# Nanobody mutants against a MerR family protein

The target is the MerR HTH family regulatory protein from Gemmiger formicilis.

Target sequence: MPEDMKKLFQITEAARACSLSRSTLLRLEEKGLLTPAYTAPDSGRRYYDNHNVARIIQIEKLKAMGLC

Starting nanobody, numbered sequentially along the chain: QVQLVESGGGLVQAGASLRLSCAASGSIDSDNFRRMGWYRQAPGKQRELVAAIYAGDGSTNYADSVKGRFTISRDRAKNMVYLQMNSLKPEDTAVYYCNFVFILGGDLYVSWGQGTQVTVSS

Structure prediction before any mutation:
Amino acid sequence: MPEDMKKLFQITEAARACSLSRSTLLRLEEKGLLTPAYTAPDSGRRYYDNHNVARIIQIEKLKAMGLC
Amino acid sequence: QVQLVESGGGLVQAGASLRLSCAASGSIDSDNFRRMGWYRQAPGKQRELVAAIYAGDGSTNYADSVKGRFTISRDRAKNMVYLQMNSLKPEDTAVYYCNFVFILGGDLYVSWGQGTQVTVSS
């Protein structure tokens, strides 16, 4: 059977999980480095999954090592 | 709980068509669905959105690489989502996953299927 359902996180929760600011996540999206798992069509509110969080952490590790 | 089962994948020659189906089951109120979509992942590449359909206004969104060739549709009564894939190219080779985004208890959730392989030979 597929995995059970997974809760999505709003930008504040995702930023906290990555120890980053909301504006940093928005900047990554603007650069095309991050795409939220879901963006609500009526409000534009962004939601993130665990894959998004792992991607953000990977990007930040590469920046700390002088890569990207 | 929402359980998703994909079907309709296979091995085809370039130029052929396939229709993927995604059946949703479990304790489901379809009024809680927000977006149903198809993603794909080729070996060595990141998972990418292929097509999505929104429950509210029925609007759709497609990746540029599939516009004009793929069509997403939905049978609300049967909790089914389909991806009609025409004019298939070897570049469309991937595992295709459906997902549903839904509200439960005031929170948003996503469920994924296990995936169905699509292979397009030249």

All structures and effects on binding here are computed estimates, untested by experiment.

## The CDR loops and the target's N-terminal segment

Following the mutation to glutamate in place of Arg34 in CDR1, the predicted complex is far less stable. Arg34 only grazes target Tyr38, yet the mutant cannot be placed reliably on the target. So light a contact does not explain the loss.

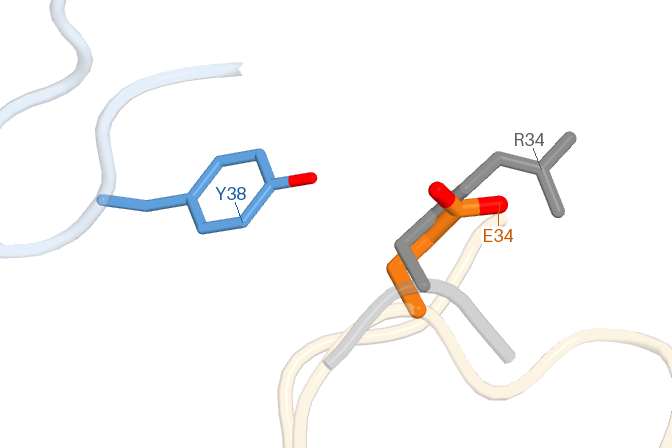
Glutamate in place of Arg34 near target Tyr38, with the old side chain gray, the new one orange and the target blue. The close-ups each come from a single predicted structure, whose polar contacts are dashed; the text goes by what most predictions agree on, which may be fewer bonds.

According to the prediction, asparagine in place of Tyr54 plus leucine in place of Val110 makes the binder about as good at holding the target as before. Tyr54 rests against target Tyr38 and Pro41, whereas asparagine just brushes the proline. Leucine preserves valine's backbone hydrogen bond to target Lys6 and its packing on target Leu8. The starting sequence remains the working design.

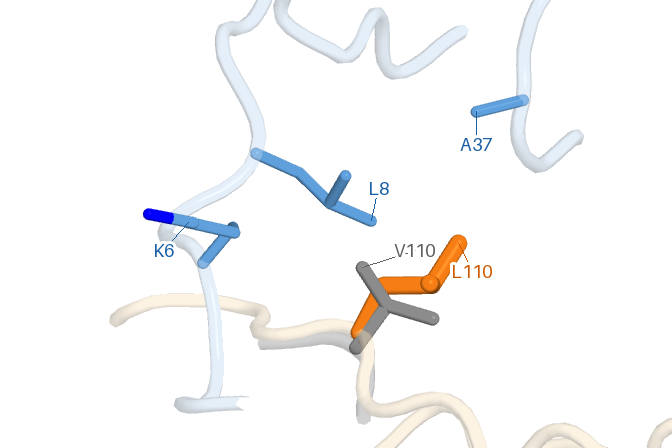
Leucine in place of Val110, with target Lys6, Leu8 and Ala37.

With asparagine in place of Asp107, the binder is expected to bind much as before. The neutral amide still lies against target Lys7 but gives up the salt bridge, which suggests that this charge pair adds little. Aspartate stays.

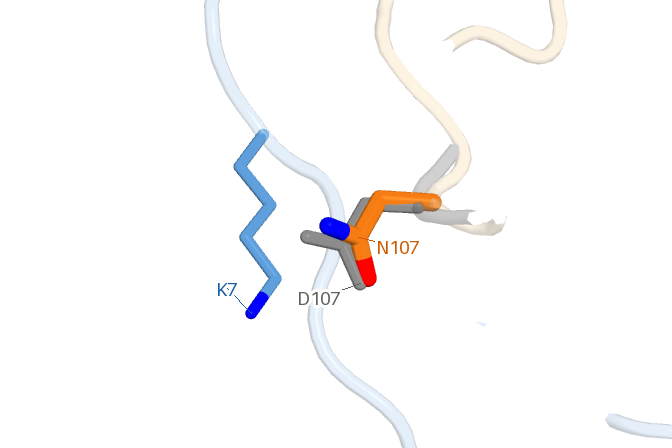
Asparagine in place of Asp107, beside target Lys7.

The short version for asparagine in place of Tyr109: much worse predicted binding. The tyrosine lies along target Met5, Lys6 and Lys7, and the mutant has no dependable pose. A small polar group probably cannot cover that stretch as a ring does.

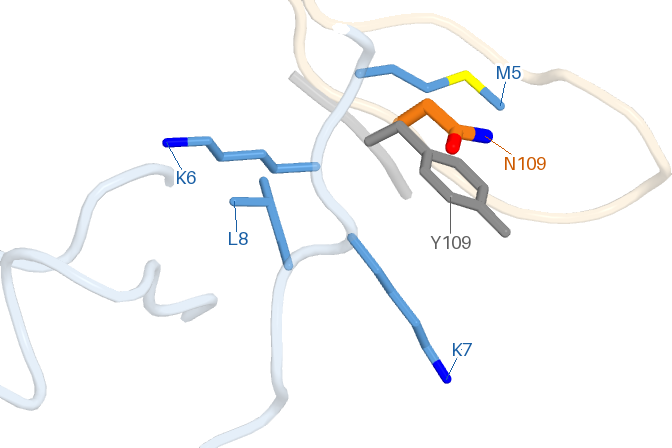
Asparagine in place of Tyr109, laid onto the earlier pose beside target Met5 through Leu8.

## The surface from target Leu8 to Tyr38 and Pro41

The next mutant has tyrosine in place of Arg35, tyrosine in place of Asp57, tryptophan in place of Tyr109 and leucine in place of Val110. Following these mutations, the modeled complex is more stable, and this becomes the working design.

Arg35 contacts target Tyr38 and hydrogen-bonds to the backbone of target Ala37. Tyr35 instead spans target Tyr38, Ala40, Pro41 and Asp42, hydrogen-bonding to the aspartate. Trp109 covers the same residues as the old ring, Leu110 adds contact with target Tyr38, and position 57 makes no lasting contact either way.

The pose also shifts. Binder Ala52 and Asn61 meet target Pro41, with Asn61 hydrogen-bonding to its backbone, while binder Tyr54, Leu104 and Leu108 leave target Pro41, Met5 and Tyr38, respectively. No single mutation can be credited.

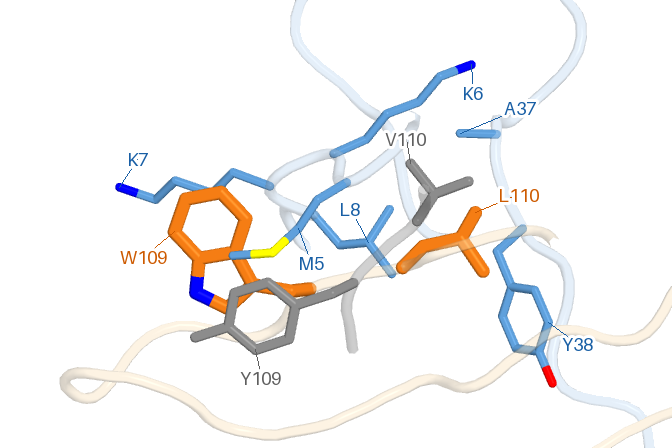
Leucine in place of Val110 and tryptophan in place of Tyr109, with target Met5 through Leu8, Ala37 and Tyr38.

According to the prediction, lysine in place of Tyr35 makes the binder worse at holding the target. Lysine reaches target Ala37 and Tyr38 as the original arginine does, giving up target Ala40 through Asp42. Binder Ala52 and Asn61 lose target Pro41, and new packing of binder Tyr54 and Leu108 against target Tyr38 apparently fails to compensate.

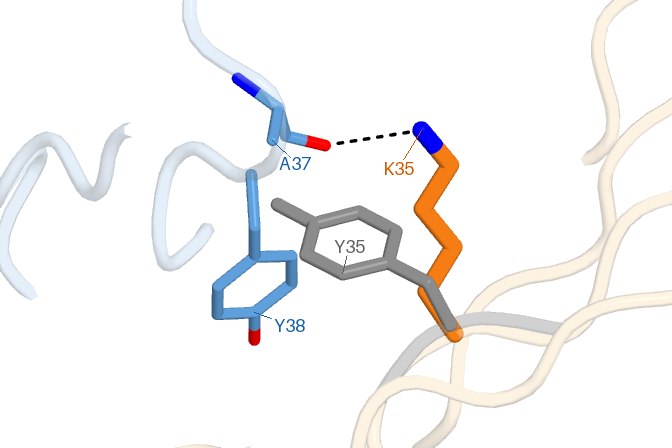
Lysine in place of Tyr35 near target Ala37 and Tyr38, with the old binder laid onto the new pose.

With glutamate in place of Leu110, the binder is expected to bind far less avidly. Leucine sits against target Leu8 and Tyr38, and no convincing pose emerges for the mutant. Burying a carboxylate on this nonpolar patch is probably costly.

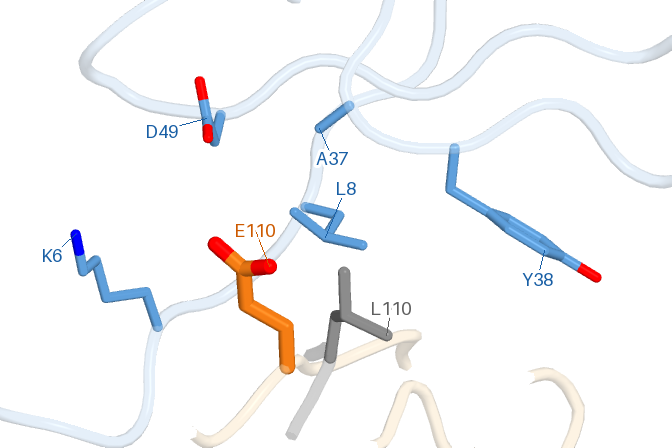
Glutamate in place of Leu110, with target Lys6, Leu8, Tyr38 and Asp49.

The short version for leucine in place of Asp107 and arginine in place of Trp109: much worse predicted binding. The mutant's pose is uncertain. It lacks both the acid that pairs with target Lys7 and the ring along target Met5 through Lys7, and it brings a positive charge toward two lysines. The earlier single mutants make position 109 the likelier cause.

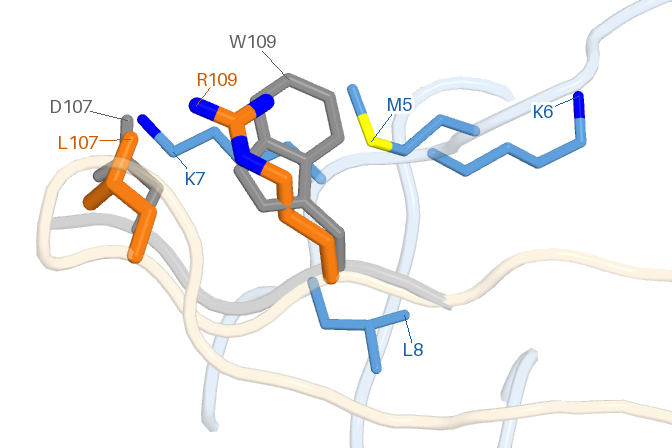
Leucine in place of Asp107 and arginine in place of Trp109, with target Met5 through Leu8.

Following the mutation to glutamate in place of Asn61, the predicted complex is far less stable. Asn61 touches target Pro41 and hydrogen-bonds to its backbone, while the mutant has no reliable placement. Glutamate is longer, lacks the amide's hydrogen bond donor and may be repelled by target Asp42.

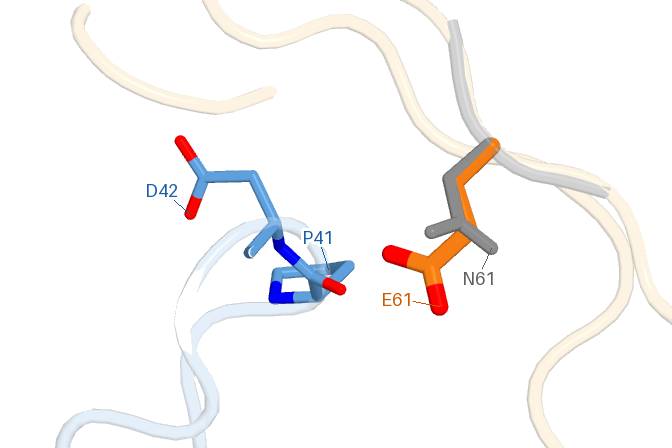
Glutamate in place of Asn61, laid onto the earlier pose beside target Pro41 and Asp42.

Another mutant combines arginine in place of Tyr35, phenylalanine in place of Ala52, tyrosine in place of Asp107 and lysine in place of Leu110. According to the prediction, these make the binder far worse at holding the target. Without a trustworthy pose, the cause stays open. Lysine puts a charge near target Leu8 and Tyr38, and phenylalanine may crowd target Pro41 where alanine fits.

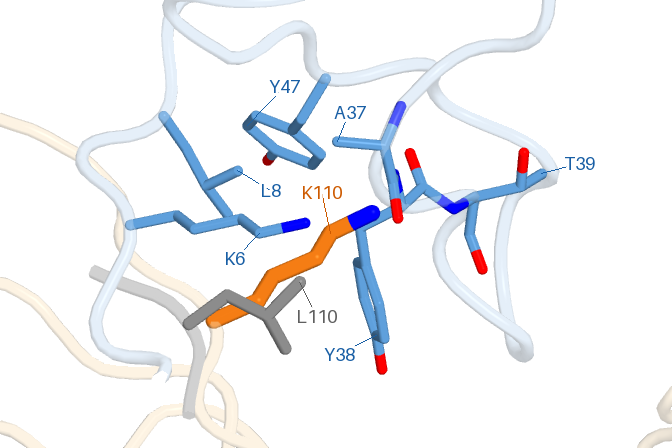
Lysine in place of Leu110, laid onto the earlier pose near target Lys6, Leu8, Tyr38 and Tyr47.

With arginine in place of Tyr35 and valine in place of Leu110, the modeled binder may well bind just as before. Arg35 recovers its hydrogen bond to target Ala37, and Val110 contacts target Lys6 and Leu8 but not Tyr38. The pose shifts back: binder Tyr54, Leu104 and Leu108 regain their lost contacts, while Ala52 and Asn61 release target Pro41.

This mutant differs from the start only by Tyr57 and Trp109, so the earlier gain may owe much to those two, more plausibly to the tryptophan, which touches the target. The working design keeps Tyr35 and Leu110.

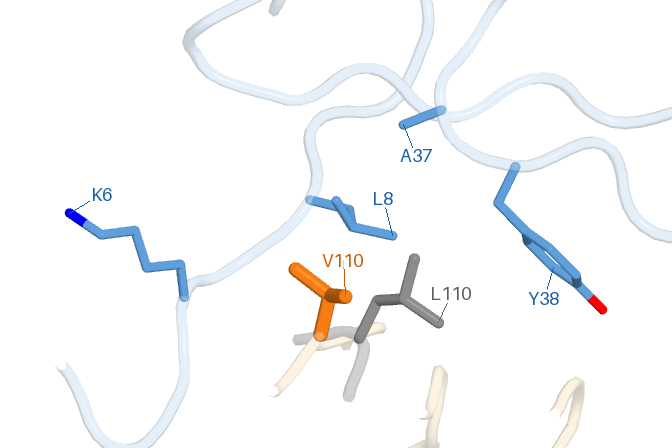
Valine in place of Leu110, with target Lys6, Leu8, Ala37 and Tyr38.

## Along CDR3

The short version for histidine in place of Phe102 and phenylalanine in place of Leu110: much worse predicted binding. The mutant settles into no clear pose. Histidine offers target Met5 a more polar partner, and phenylalanine may be too bulky beside target Leu8 and Tyr38. Either could be responsible.

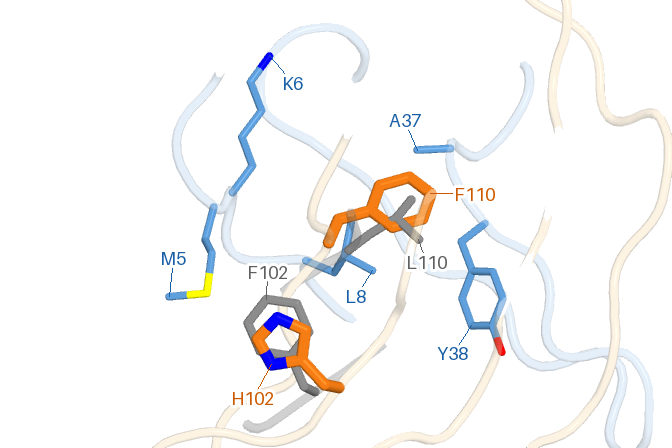
Histidine in place of Phe102 and phenylalanine in place of Leu110, with target Met5, Lys6, Leu8 and Tyr38.

Following the mutation to methionine in place of Val101, the computed complex is far less stable. Methionine keeps valine's contacts with target Leu8 and Tyr38 and also reaches target Tyr47, but binder Tyr35 loses target Pro41. The longer chain may disturb the neighboring fit, so touching more of the target need not help.

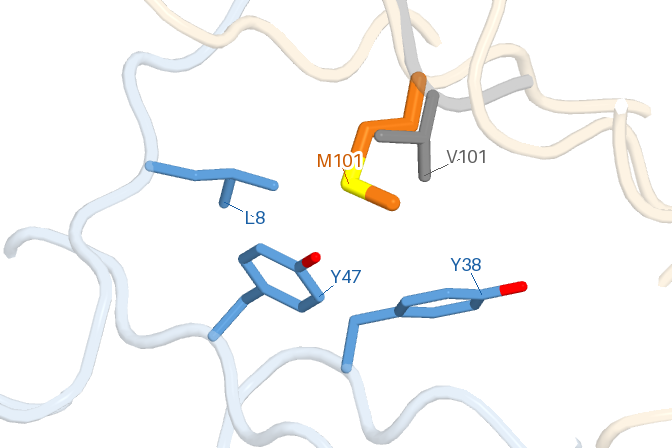
Methionine in place of Val101, with target Leu8, Tyr38 and Tyr47.

According to the prediction, valine in place of Asn99 makes the binder far worse at holding the target. Asparagine only skims target Tyr38, and valine makes no persistent contact. The contacts do not explain the drop, though Asn99 might support the shape of CDR3.

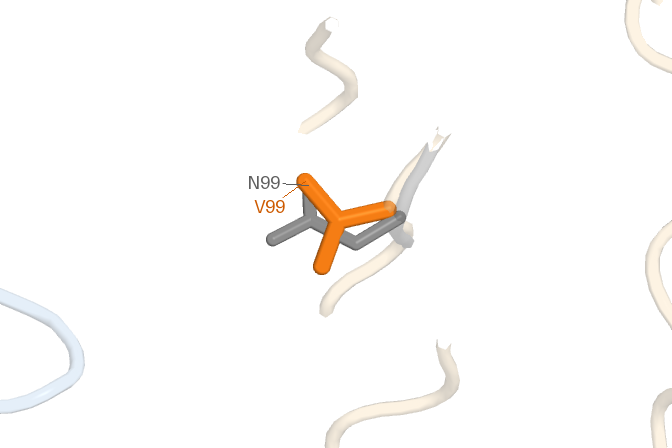
Valine in place of Asn99, with the old binder laid onto the new pose and no target residue close enough to draw.

With phenylalanine in place of Tyr35, glutamate in place of Asn99, isoleucine in place of Leu108 and glutamine in place of Leu110, the binder is expected to bind far less avidly. Its placement is unresolved, and the effects cannot be separated. Phe35 lacks the hydroxyl for target Asp42, Glu99 adds charge at a sensitive position, Ile108 changes the shape facing target Leu8 and Tyr47, and Gln110 makes a hydrophobic position polar.

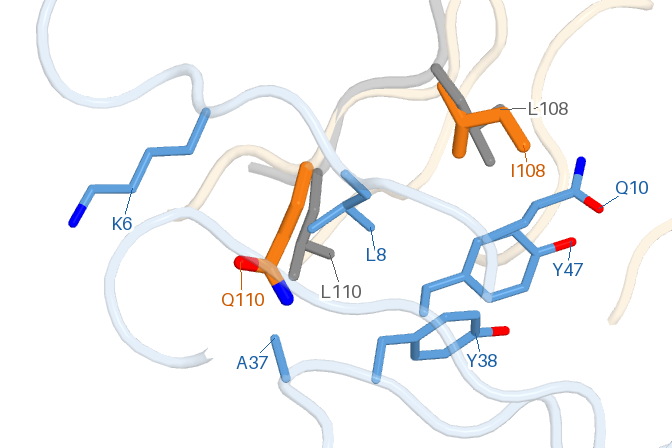
Isoleucine in place of Leu108 and glutamine in place of Leu110, with target Lys6, Leu8, Tyr38 and Tyr47.

The short version for arginine in place of Ile103 and glycine in place of Asp107: better predicted binding. Both enter the working design. Neither residue at position 103 touches the target steadily, and glycine loses the salt bridge, keeping only a faint contact with target Lys7. The contacts leave the gain unexplained. Glycine might ease the CDR3 turn, or arginine might suit an exposed position better than isoleucine.

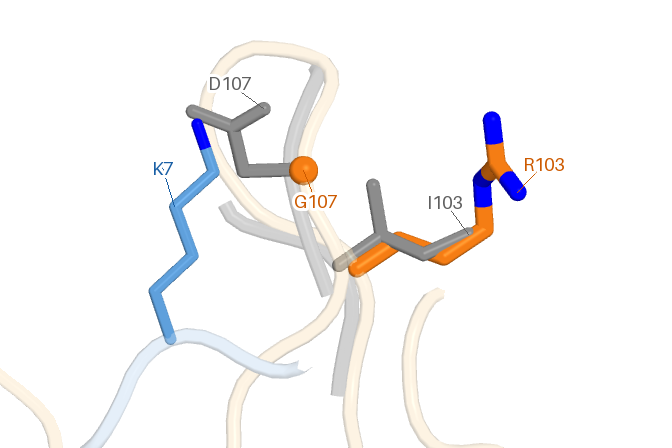
Arginine in place of Ile103 and glycine in place of Asp107, with target Lys7.

## CDR2 and target Asp42

Following the mutation to asparagine in place of Tyr54, the predicted complex is more stable, and the mutant becomes the working design. Here tyrosine only brushes target Asp42, whereas asparagine hydrogen-bonds to it. That bond seems to outweigh the one lost between binder Asn61 and the backbone of target Pro41. Paired with Leu110 in the starting design, the same mutation forms no such bond and brings no gain, so its value probably depends on the shifted pose.

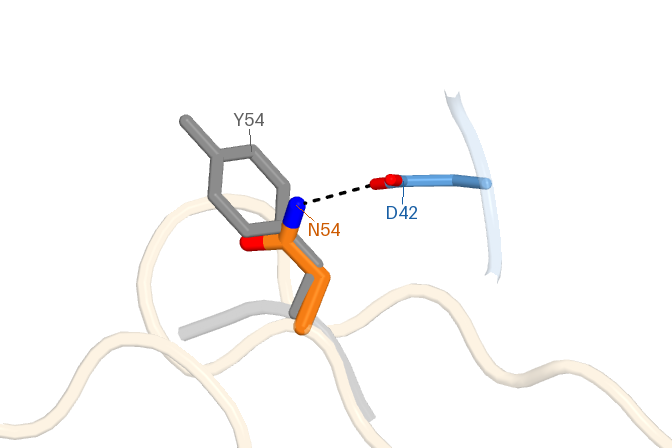
Asparagine in place of Tyr54, beside target Asp42.

## The whole interface

This working design is the best overall, with a confidently modeled interface and far better predicted binding than the start. It carries the new residues Tyr35, Asn54, Tyr57, Arg103, Gly107, Trp109 and Leu110.

Final sequence: QVQLVESGGGLVQAGASLRLSCAASGSIDSDNFRYMGWYRQAPGKQRELVAAINAGYGSTNYADSVKGRFTISRDRAKNMVYLQMNSLKPEDTAVYYCNFVFRLGGGLWLSWGQGTQVTVSS

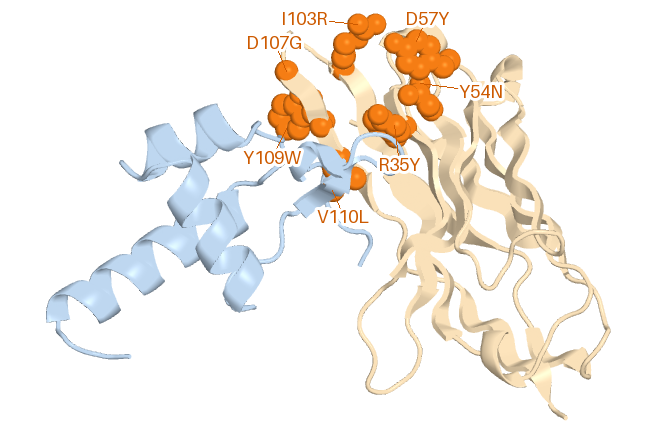
The whole final complex, with the target pale blue, the binder pale orange and the side chains that differ from the start as orange spheres.

The predictions favor a CDR3 that pairs with the target's N-terminal backbone, through hydrogen bonds from binder Leu108 to target Leu8 and from binder Leu110 to target Lys6. They favor a large aromatic at binder position 109 along target Met5 through Lys7, with Phe102 and Leu104 also covering the methionine. The patch formed by target Leu8, Tyr38 and Tyr47 suits modest aliphatic side chains: valine at 101, leucine at 108, and leucine or valine at 110.

Around target Pro41 and Asp42, the favored arrangement has binder Tyr35, a small Ala52 and neutral amides at 54 and 61. Arg35 with Val110 does comparably in another pose, and the salt bridge from position 107 appears dispensable.

In the binder, the predictions argue against glutamate at 34, 61 or 110, lysine at 35, valine at 99, a longer chain such as methionine at 101, and losing the ring at 109.